Designing a nanobody against ribosomal protein uL29

The target is uL29, a protein of the large ribosomal subunit, from Alphaproteobacteria. The site spans two helical stretches and the tail that follows them. All structures here are modelled, and the binding outcomes are predicted from them rather than measured.

Target sequence: MKVEELKDKNIEQLESSFKELKKEAFNLRFQKANGQLENTSRVKIVRRSVARVMTLIKQKSEKVVER

Starting nanobody: QVQLQESGGGLVQAGGSLTLSCAVSGLTSSLSVDGWFRQAPGKEREFVAAIRILVGFPYYTDSVKGRFTISRDNAKNTVFLQMNSLKPEDTAVYYCAARRSSGPLRNARPEDFDYWGQGTQVTVSS

Backbone model:
Amino acid sequence: MKVEELKDKNIEQLESSFKELKKEAFNLRFQKANGQLENTSRVKIVRRSVARVMTLIKQKSEKVVER
Amino acid sequence: QVQLQESGGGLVQAGGSLTLSCAVSGLTSSLSVDGWFRQAPGKEREFVAAIRILVGFPYYTDSVKGRFTISRDNAKNTVFLQMNSLKPEDTAVYYCAARRSSGPLRNARPEDFDYWGQGTQVTVSS
């Protein structure tokens, strides 16, 4: 996932993405343990996507509360 | 409903340290942010610190940055405020608060938070 695809998401949408990515990361780890992991490059992509989402959540958390 | 209970307040000398705890119970799955506010005598309740429950990112008011650390044990639904290098101006009743909304944290006000504890007194003597 690229930063430009995520940059317009609000924090709620980013937290949803984080939950889904963490779920996928868990499933990939389970597949590896069972010898069923076919797309090993996906592990790196998911890890990088988690980091990008977390960076954006931090940045947006520091913005002013809208009233 | 969500219920919050603070503990750990007390009397401490300037330069000292104190850890506040807040137990969060009830329907906690709807919460996005836990935070701490404080109210000194004759003043309005002011924001101190907040933490995002899901990702654990903290945010602090300027006057406590570098001295206070907010953290959360998500398994126990307990939020902590570690207060170091305490000053007499930190004297206040400290309130634990929680918010369902996942929006930003800067310039947070009491009306932005949905649930409140009863408060714990922190007194910092000279």

Numbering is sequential along each chain, not by an antibody scheme. The binder's CDR2 loop lies against the target's helices, while CDR3 reaches target Glu12 and follows the tail from Lys63 to Arg67. Each variant changes the binder and is compared with the reference, the best design so far.

If we make Ser102Leu, do we lose affinity? Prediction: Yes, affinity falls sharply. Binder Ser102 rests against target Glu12 and hydrogen-bonds to its backbone. With leucine the model finds no reliable binding arrangement, perhaps because the larger side chain lacks room.

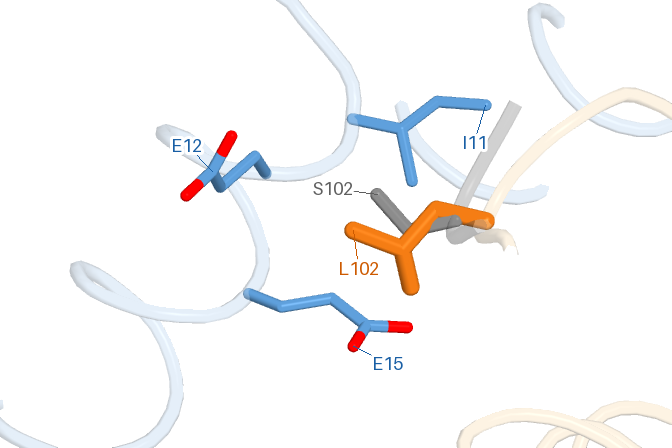
Ser102Leu near target Ile11, Glu12 and Glu15, with the old side chain gray, the new one orange and target residues blue. Here and below, any dashes link polar atoms that lie close in one sampled model; the text goes by what most predictions agree on, which may be fewer bonds.

Suppose someone swapped in Tyr59Phe, Leu105Arg and Arg106Met. Would that be an upgrade? Prediction: No, a downgrade. The binder shifts, and its residue 59 leaves target Glu62. Residue 105 loses its backbone hydrogen bond to target Ser61, and 106 loses those to Lys63 and Val65. The hold on the tail seems to loosen, though no single replacement can be blamed.

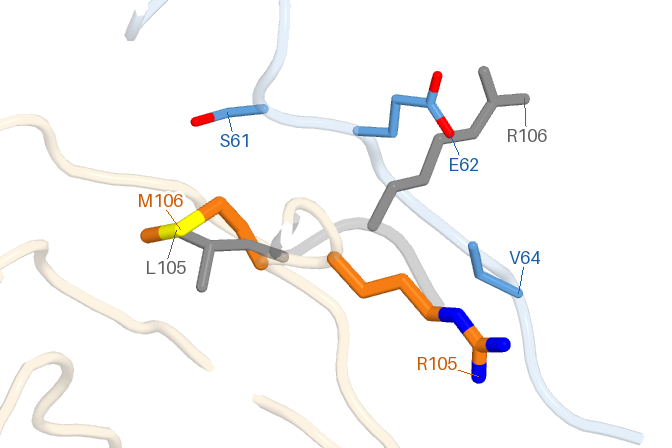
Arg106Met and Leu105Arg near target Ser61, Glu62 and Val64, with the old binder overlaid on the new pose.

Can I order Pro58Thr without worrying about losing binding? Prediction: No, binding likely drops. Neither residue keeps contact with the target, yet neighbouring binder Tyr59 loses target Glu62, and binder Arg106 loses its backbone bond to target Lys63. Proline's rigid ring may help shape CDR2.

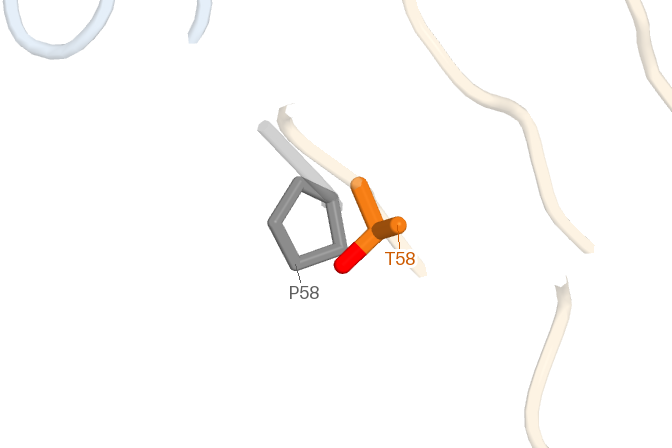
Pro58Thr, with no target residue close enough to draw.

In which direction do Phe57Met, Ser102Ala and Asp112Asn together push binding? Prediction: Upward. Like phenylalanine, binder Met57 sits against target Met54, Ile57 and Lys58, and its flexibility may improve the fit. Binder Ala102 gives up a hydrogen bond but touches target Ile11 as well as Glu12. Binder Asn112 meets target Val65 and loses the salt bridge to Arg67. The credit belongs to the set, which becomes the reference.

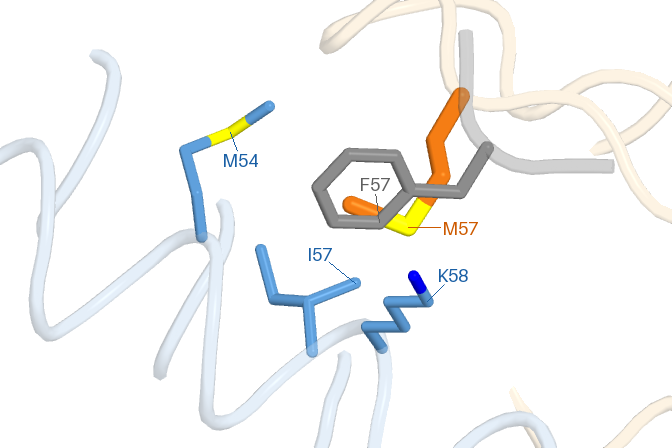
Phe57Met beside target Met54, Ile57 and Lys58.

Is the Met57Asp variant a stronger or weaker binder than the reference? Prediction: Much weaker. No dependable complex forms in the model. Binder Met57 covers a largely hydrophobic patch around target Met54 and Ile57, where a short, charged aspartate would probably be costly to bury.

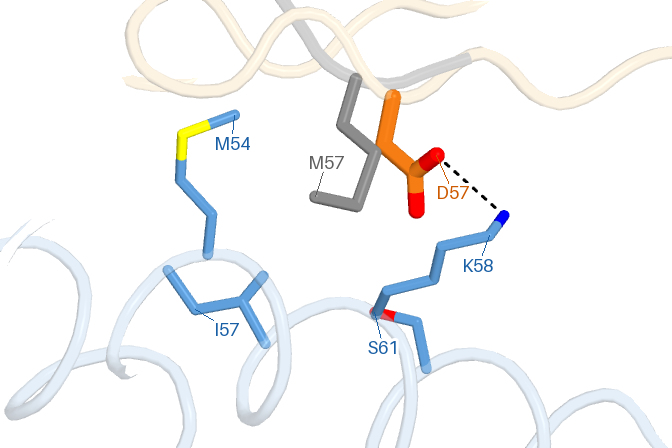
Met57Asp near target Met54, Ile57, Lys58 and Ser61.

If we make Pro104Gly, do we lose affinity? Prediction: Yes, affinity falls. Binder Pro104 leans on target Lys63, whereas glycine only grazes the surrounding residues. Removing the ring probably costs both packing and loop stiffness.

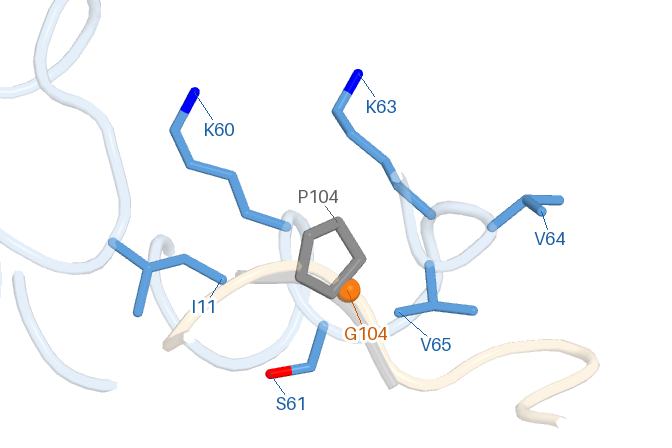
Pro104Gly near target Ser61, Lys63, Val64 and Val65.

Suppose someone swapped in Leu54Val. Would that be an upgrade? Prediction: Yes, an upgrade. Binder Leu54 touches target Glu15, Phe18 and Lys19, and valine keeps only Glu15 and Lys19. The contacts do not explain the gain, though a shorter side chain may sit more easily against this helix. Val54 joins the reference.

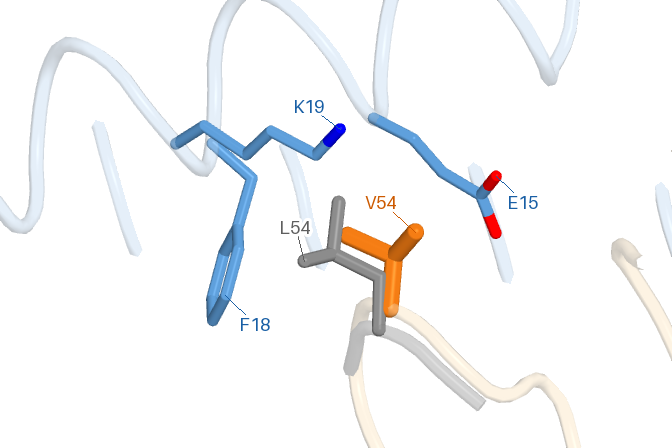
Leu54Val beside target Glu15, Phe18 and Lys19.

Can I order Arg52Tyr, Leu105Arg and Arg106His without risking binding? Prediction: No, binding likely drops steeply. In the reference, binder Arg52 hydrogen-bonds to target Ser61, while binder residues 105 and 106 pair with the target's backbone from Ser61 to Val65. With all of them changed, the model cannot place the binder reliably.

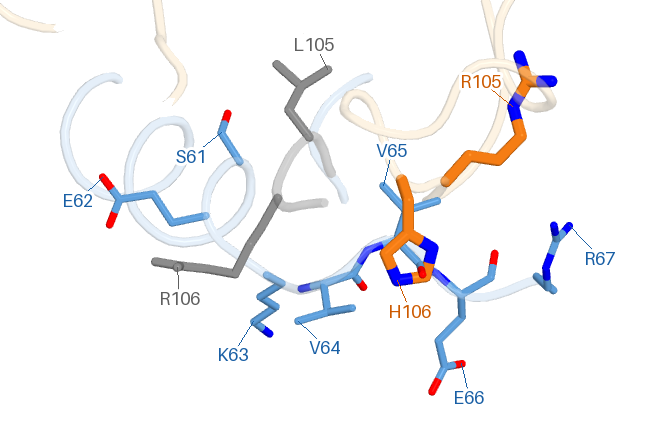
Arg106His and Leu105Arg overlaid on the earlier pose, along target Ser61 to Arg67.

In which direction does Ala102Lys push binding? Prediction: Far downward. Binder Ala102 nestles against target Ile11 and Glu12. Lysine could in principle pair with that glutamate, but it makes no lasting contact and the binder shifts. As with leucine, size is the likely problem.

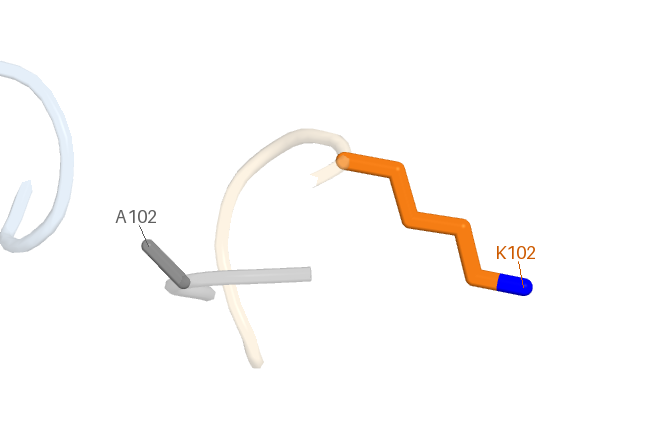
Ala102Lys, with the old binder overlaid on the new pose and no target residue close enough to draw.

Is the variant with Arg52Asn, Arg109Leu and Asn112Ile stronger or weaker than the reference? Prediction: Much weaker. Binder residue 52 trades target Ile11 and Ser61 for a hydrogen bond to Glu15. Binder Leu109 removes a positive charge near target Arg67, but neither it nor Ile112 holds on to the target. Any relief from repulsion seems outweighed by lost contacts.

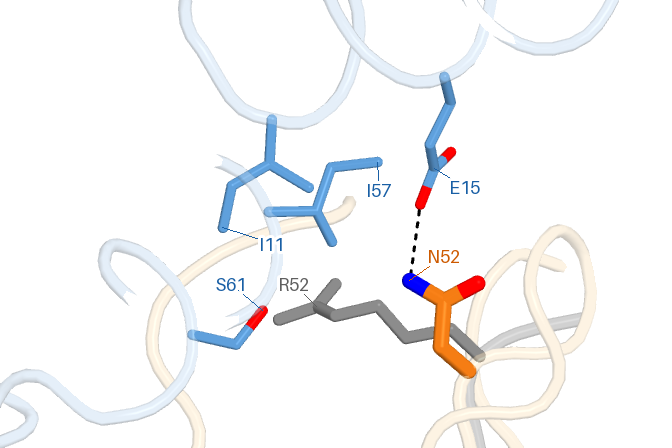
Arg52Asn near target Ile11, Glu15, Ile57 and Ser61.

If we make Asn112Asp, do we lose affinity? Prediction: No, we gain it. Restoring the binder's aspartate keeps the contact with target Val65 and recovers the salt bridge to Arg67, which binder Asn107 and Arg109 also engage again. Asp112 enters the reference, and the earlier gain probably came despite Asp112Asn.

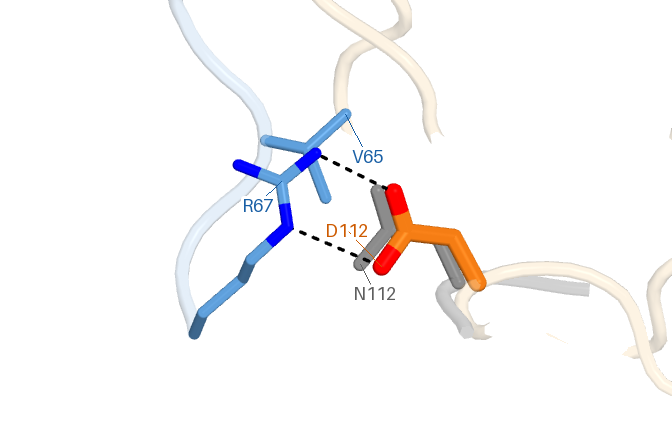
Asn112Asp beside target Val65 and Arg67.

Suppose someone swapped in Arg52Thr, Val54Glu and Pro104His. Would that be an upgrade? Prediction: No, a severe downgrade. No trustworthy pose emerges. The binder loses arginine's reach to target Ser61, puts a negative charge near target Glu15 and gives up the proline against the tail. Any of these could contribute.

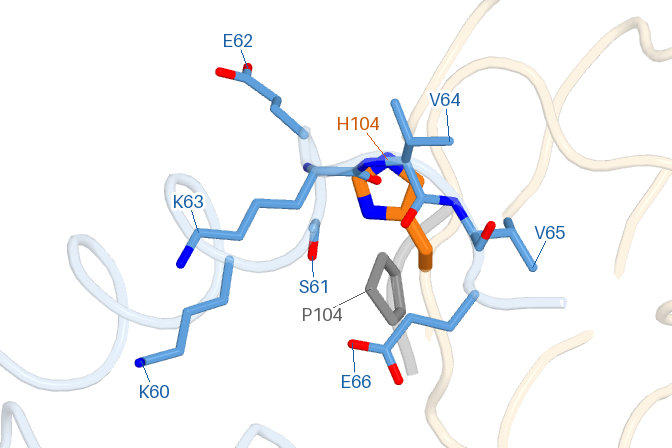
Pro104His overlaid on the earlier pose, along target Lys60 to Glu66.

Can I order Asp112Leu without worrying about losing binding? Prediction: No, binding likely drops a long way. Leucine cannot form the salt bridge to target Arg67 and also leaves Val65. Binder Asn107 loses its bond to Arg67 too, suggesting that the charge pair helps secure the tail.

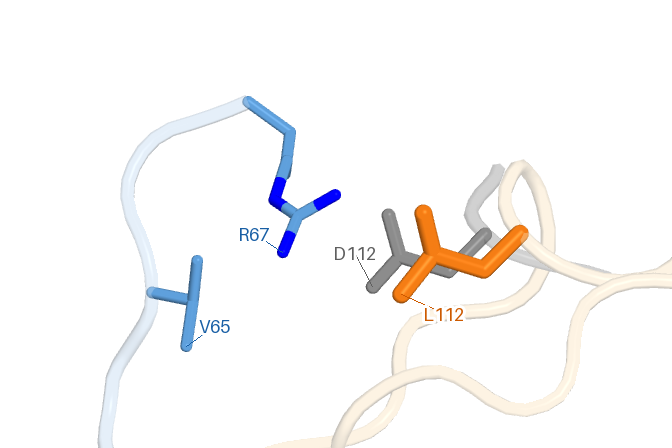
Asp112Leu near target Val65 and Arg67.

In which direction does Val55Tyr push binding? Prediction: Steeply downward. Binder Val55 fits among target Phe18, Met54 and Ile57. Tyrosine keeps the first two but loses Ile57, so its ring may be too bulky for this hydrophobic spot.

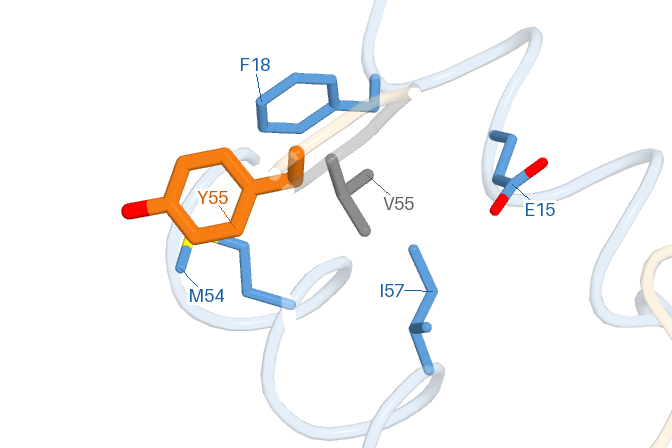
Val55Tyr among target Glu15, Phe18, Met54 and Ile57.

Is the variant with Arg52Gly, Arg106Gln and Ala108Asp stronger or weaker than the reference? Prediction: Much weaker. The model settles on no convincing complex. Binder Ala108 only brushes the tail, so losing the arginines that contact target Ser61 and Glu62 to Val65 is a plausible cause, though an unproven one.

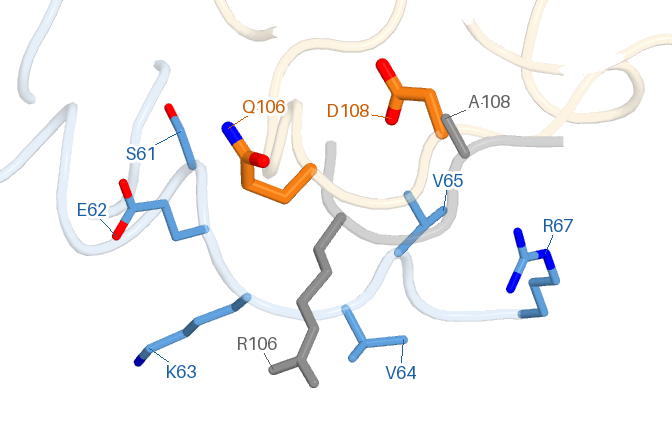
Arg106Gln and Ala108Asp overlaid on the earlier pose, near target Ser61 to Val65 and Arg67.

If we make Arg100Lys, Ala102Ser and Asn107Gly, do we lose affinity? Prediction: No, affinity is about the same. Binder residue 100 stays clear of the target, and Ser102 regains its hydrogen bond to target Glu12. Binder Gly107 still bonds to target Arg67 through its backbone, which needs no side chain. The reference stays unchanged.

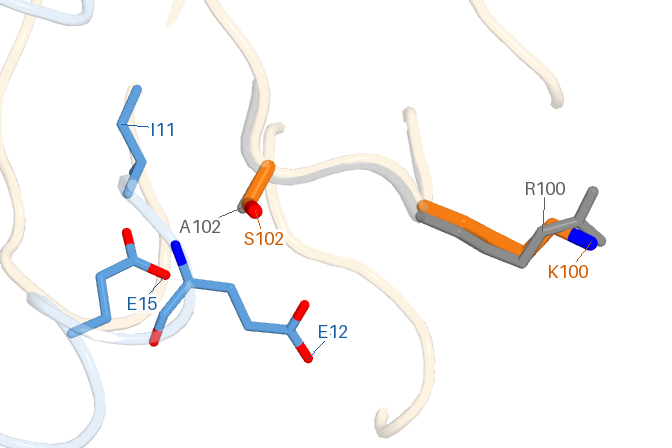
Ala102Ser and Arg100Lys, with target Ile11, Glu12 and Glu15.

Suppose someone swapped in Gly103Lys. Would that be an upgrade? Prediction: No, a major downgrade. Binder Gly103 skims target Ile11, while lysine finds no stable partner. The binder shifts and its Ala102 leaves target Glu12, suggesting that this turn needs glycine's smallness or flexibility.

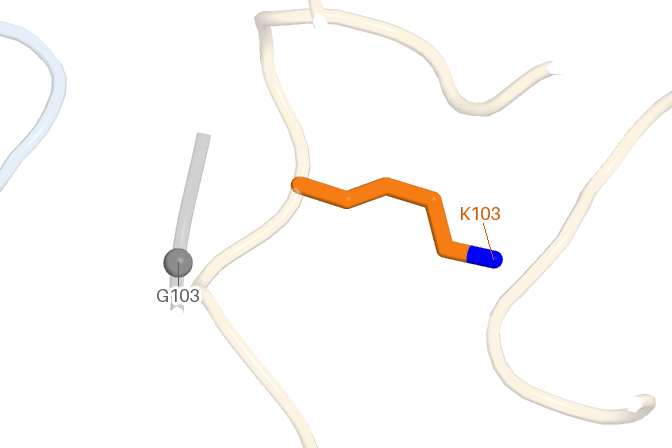
Gly103Lys, with the old binder overlaid on the new pose and no target residue close enough to draw.

Can I order Val55Glu without risking binding? Prediction: No, binding likely falls heavily. The binder's glutamate still touches target Phe18, Met54 and Ile57, but it probably pays for placing a charge in that hydrophobic patch, close to the like charge of target Glu15.

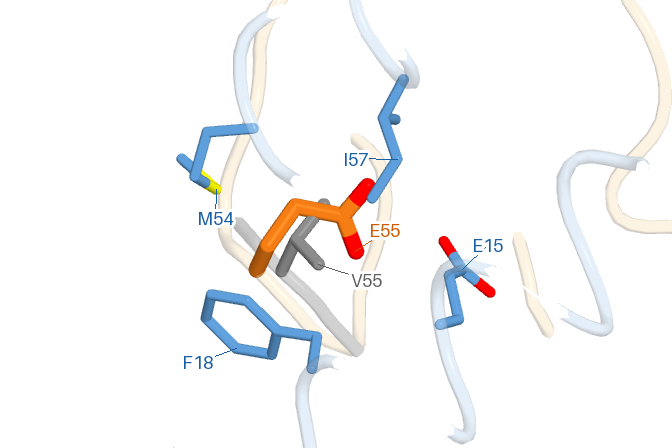
Val55Glu among target Glu15, Phe18, Met54 and Ile57.

In which direction does Pro104Gln push binding? Prediction: Sharply downward. Binder Pro104 rests on target Lys63 and Val64, while glutamine moves to Ser61 and Val65. Binder Arg106 loses its backbone bonds to target Lys63 and Val65, so proline probably aligns the loop with the tail.

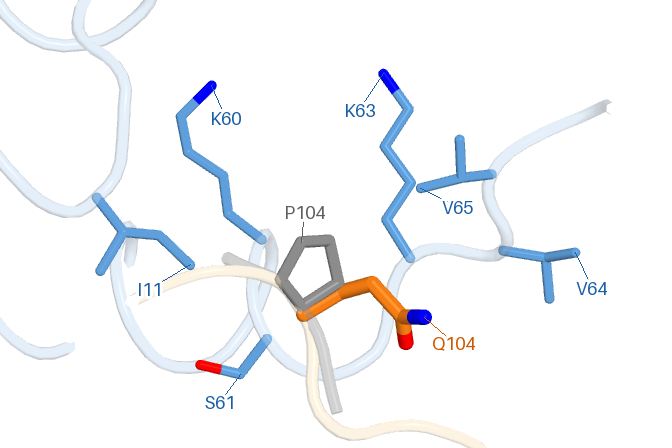
Pro104Gln near target Ser61, Lys63, Val64 and Val65.

The best design overall carries Leu54Val, Phe57Met and Ser102Ala. It is predicted to bind far better than the start, with a confidently modelled interface.

Final nanobody: QVQLQESGGGLVQAGGSLTLSCAVSGLTSSLSVDGWFRQAPGKEREFVAAIRIVVGMPYYTDSVKGRFTISRDNAKNTVFLQMNSLKPEDTAVYYCAARRSAGPLRNARPEDFDYWGQGTQVTVSS

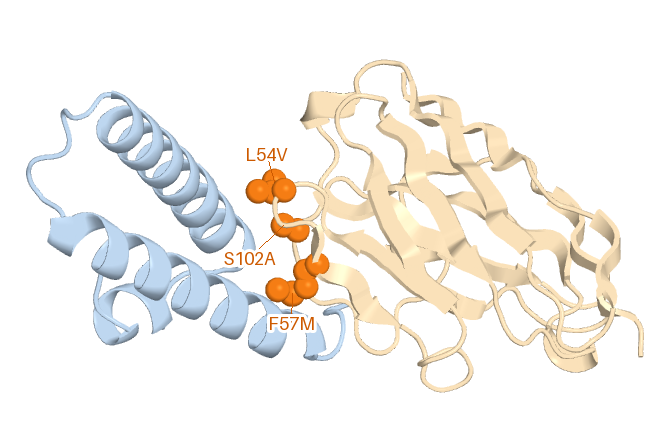
The final complex, with the target pale blue, the binder pale orange and side chains that differ from the start as orange spheres.

Against the target's helices, the predictions favor modest hydrophobic side chains on the binder: valine at 54 and 55, and methionine at 57, although that last choice never appears as a lone replacement. They disfavor acids at 55 or 57 and a bulky ring at 55. Near target Ile11 and Glu12, they favor a compact binder turn, with alanine or serine at 102 and glycine at 103, and reject long side chains there.

Along the target's tail, the predictions favor backbone pairing through binder Leu105 and Arg106, and an aspartate at binder 112 facing target Arg67. The binder's prolines at 58 and 104 are worth keeping, probably for loop shape. Binder Arg52, bonded to target Ser61, also looks safest left alone, though the evidence for it, as for Leu105 and Arg106, comes only from combined replacements.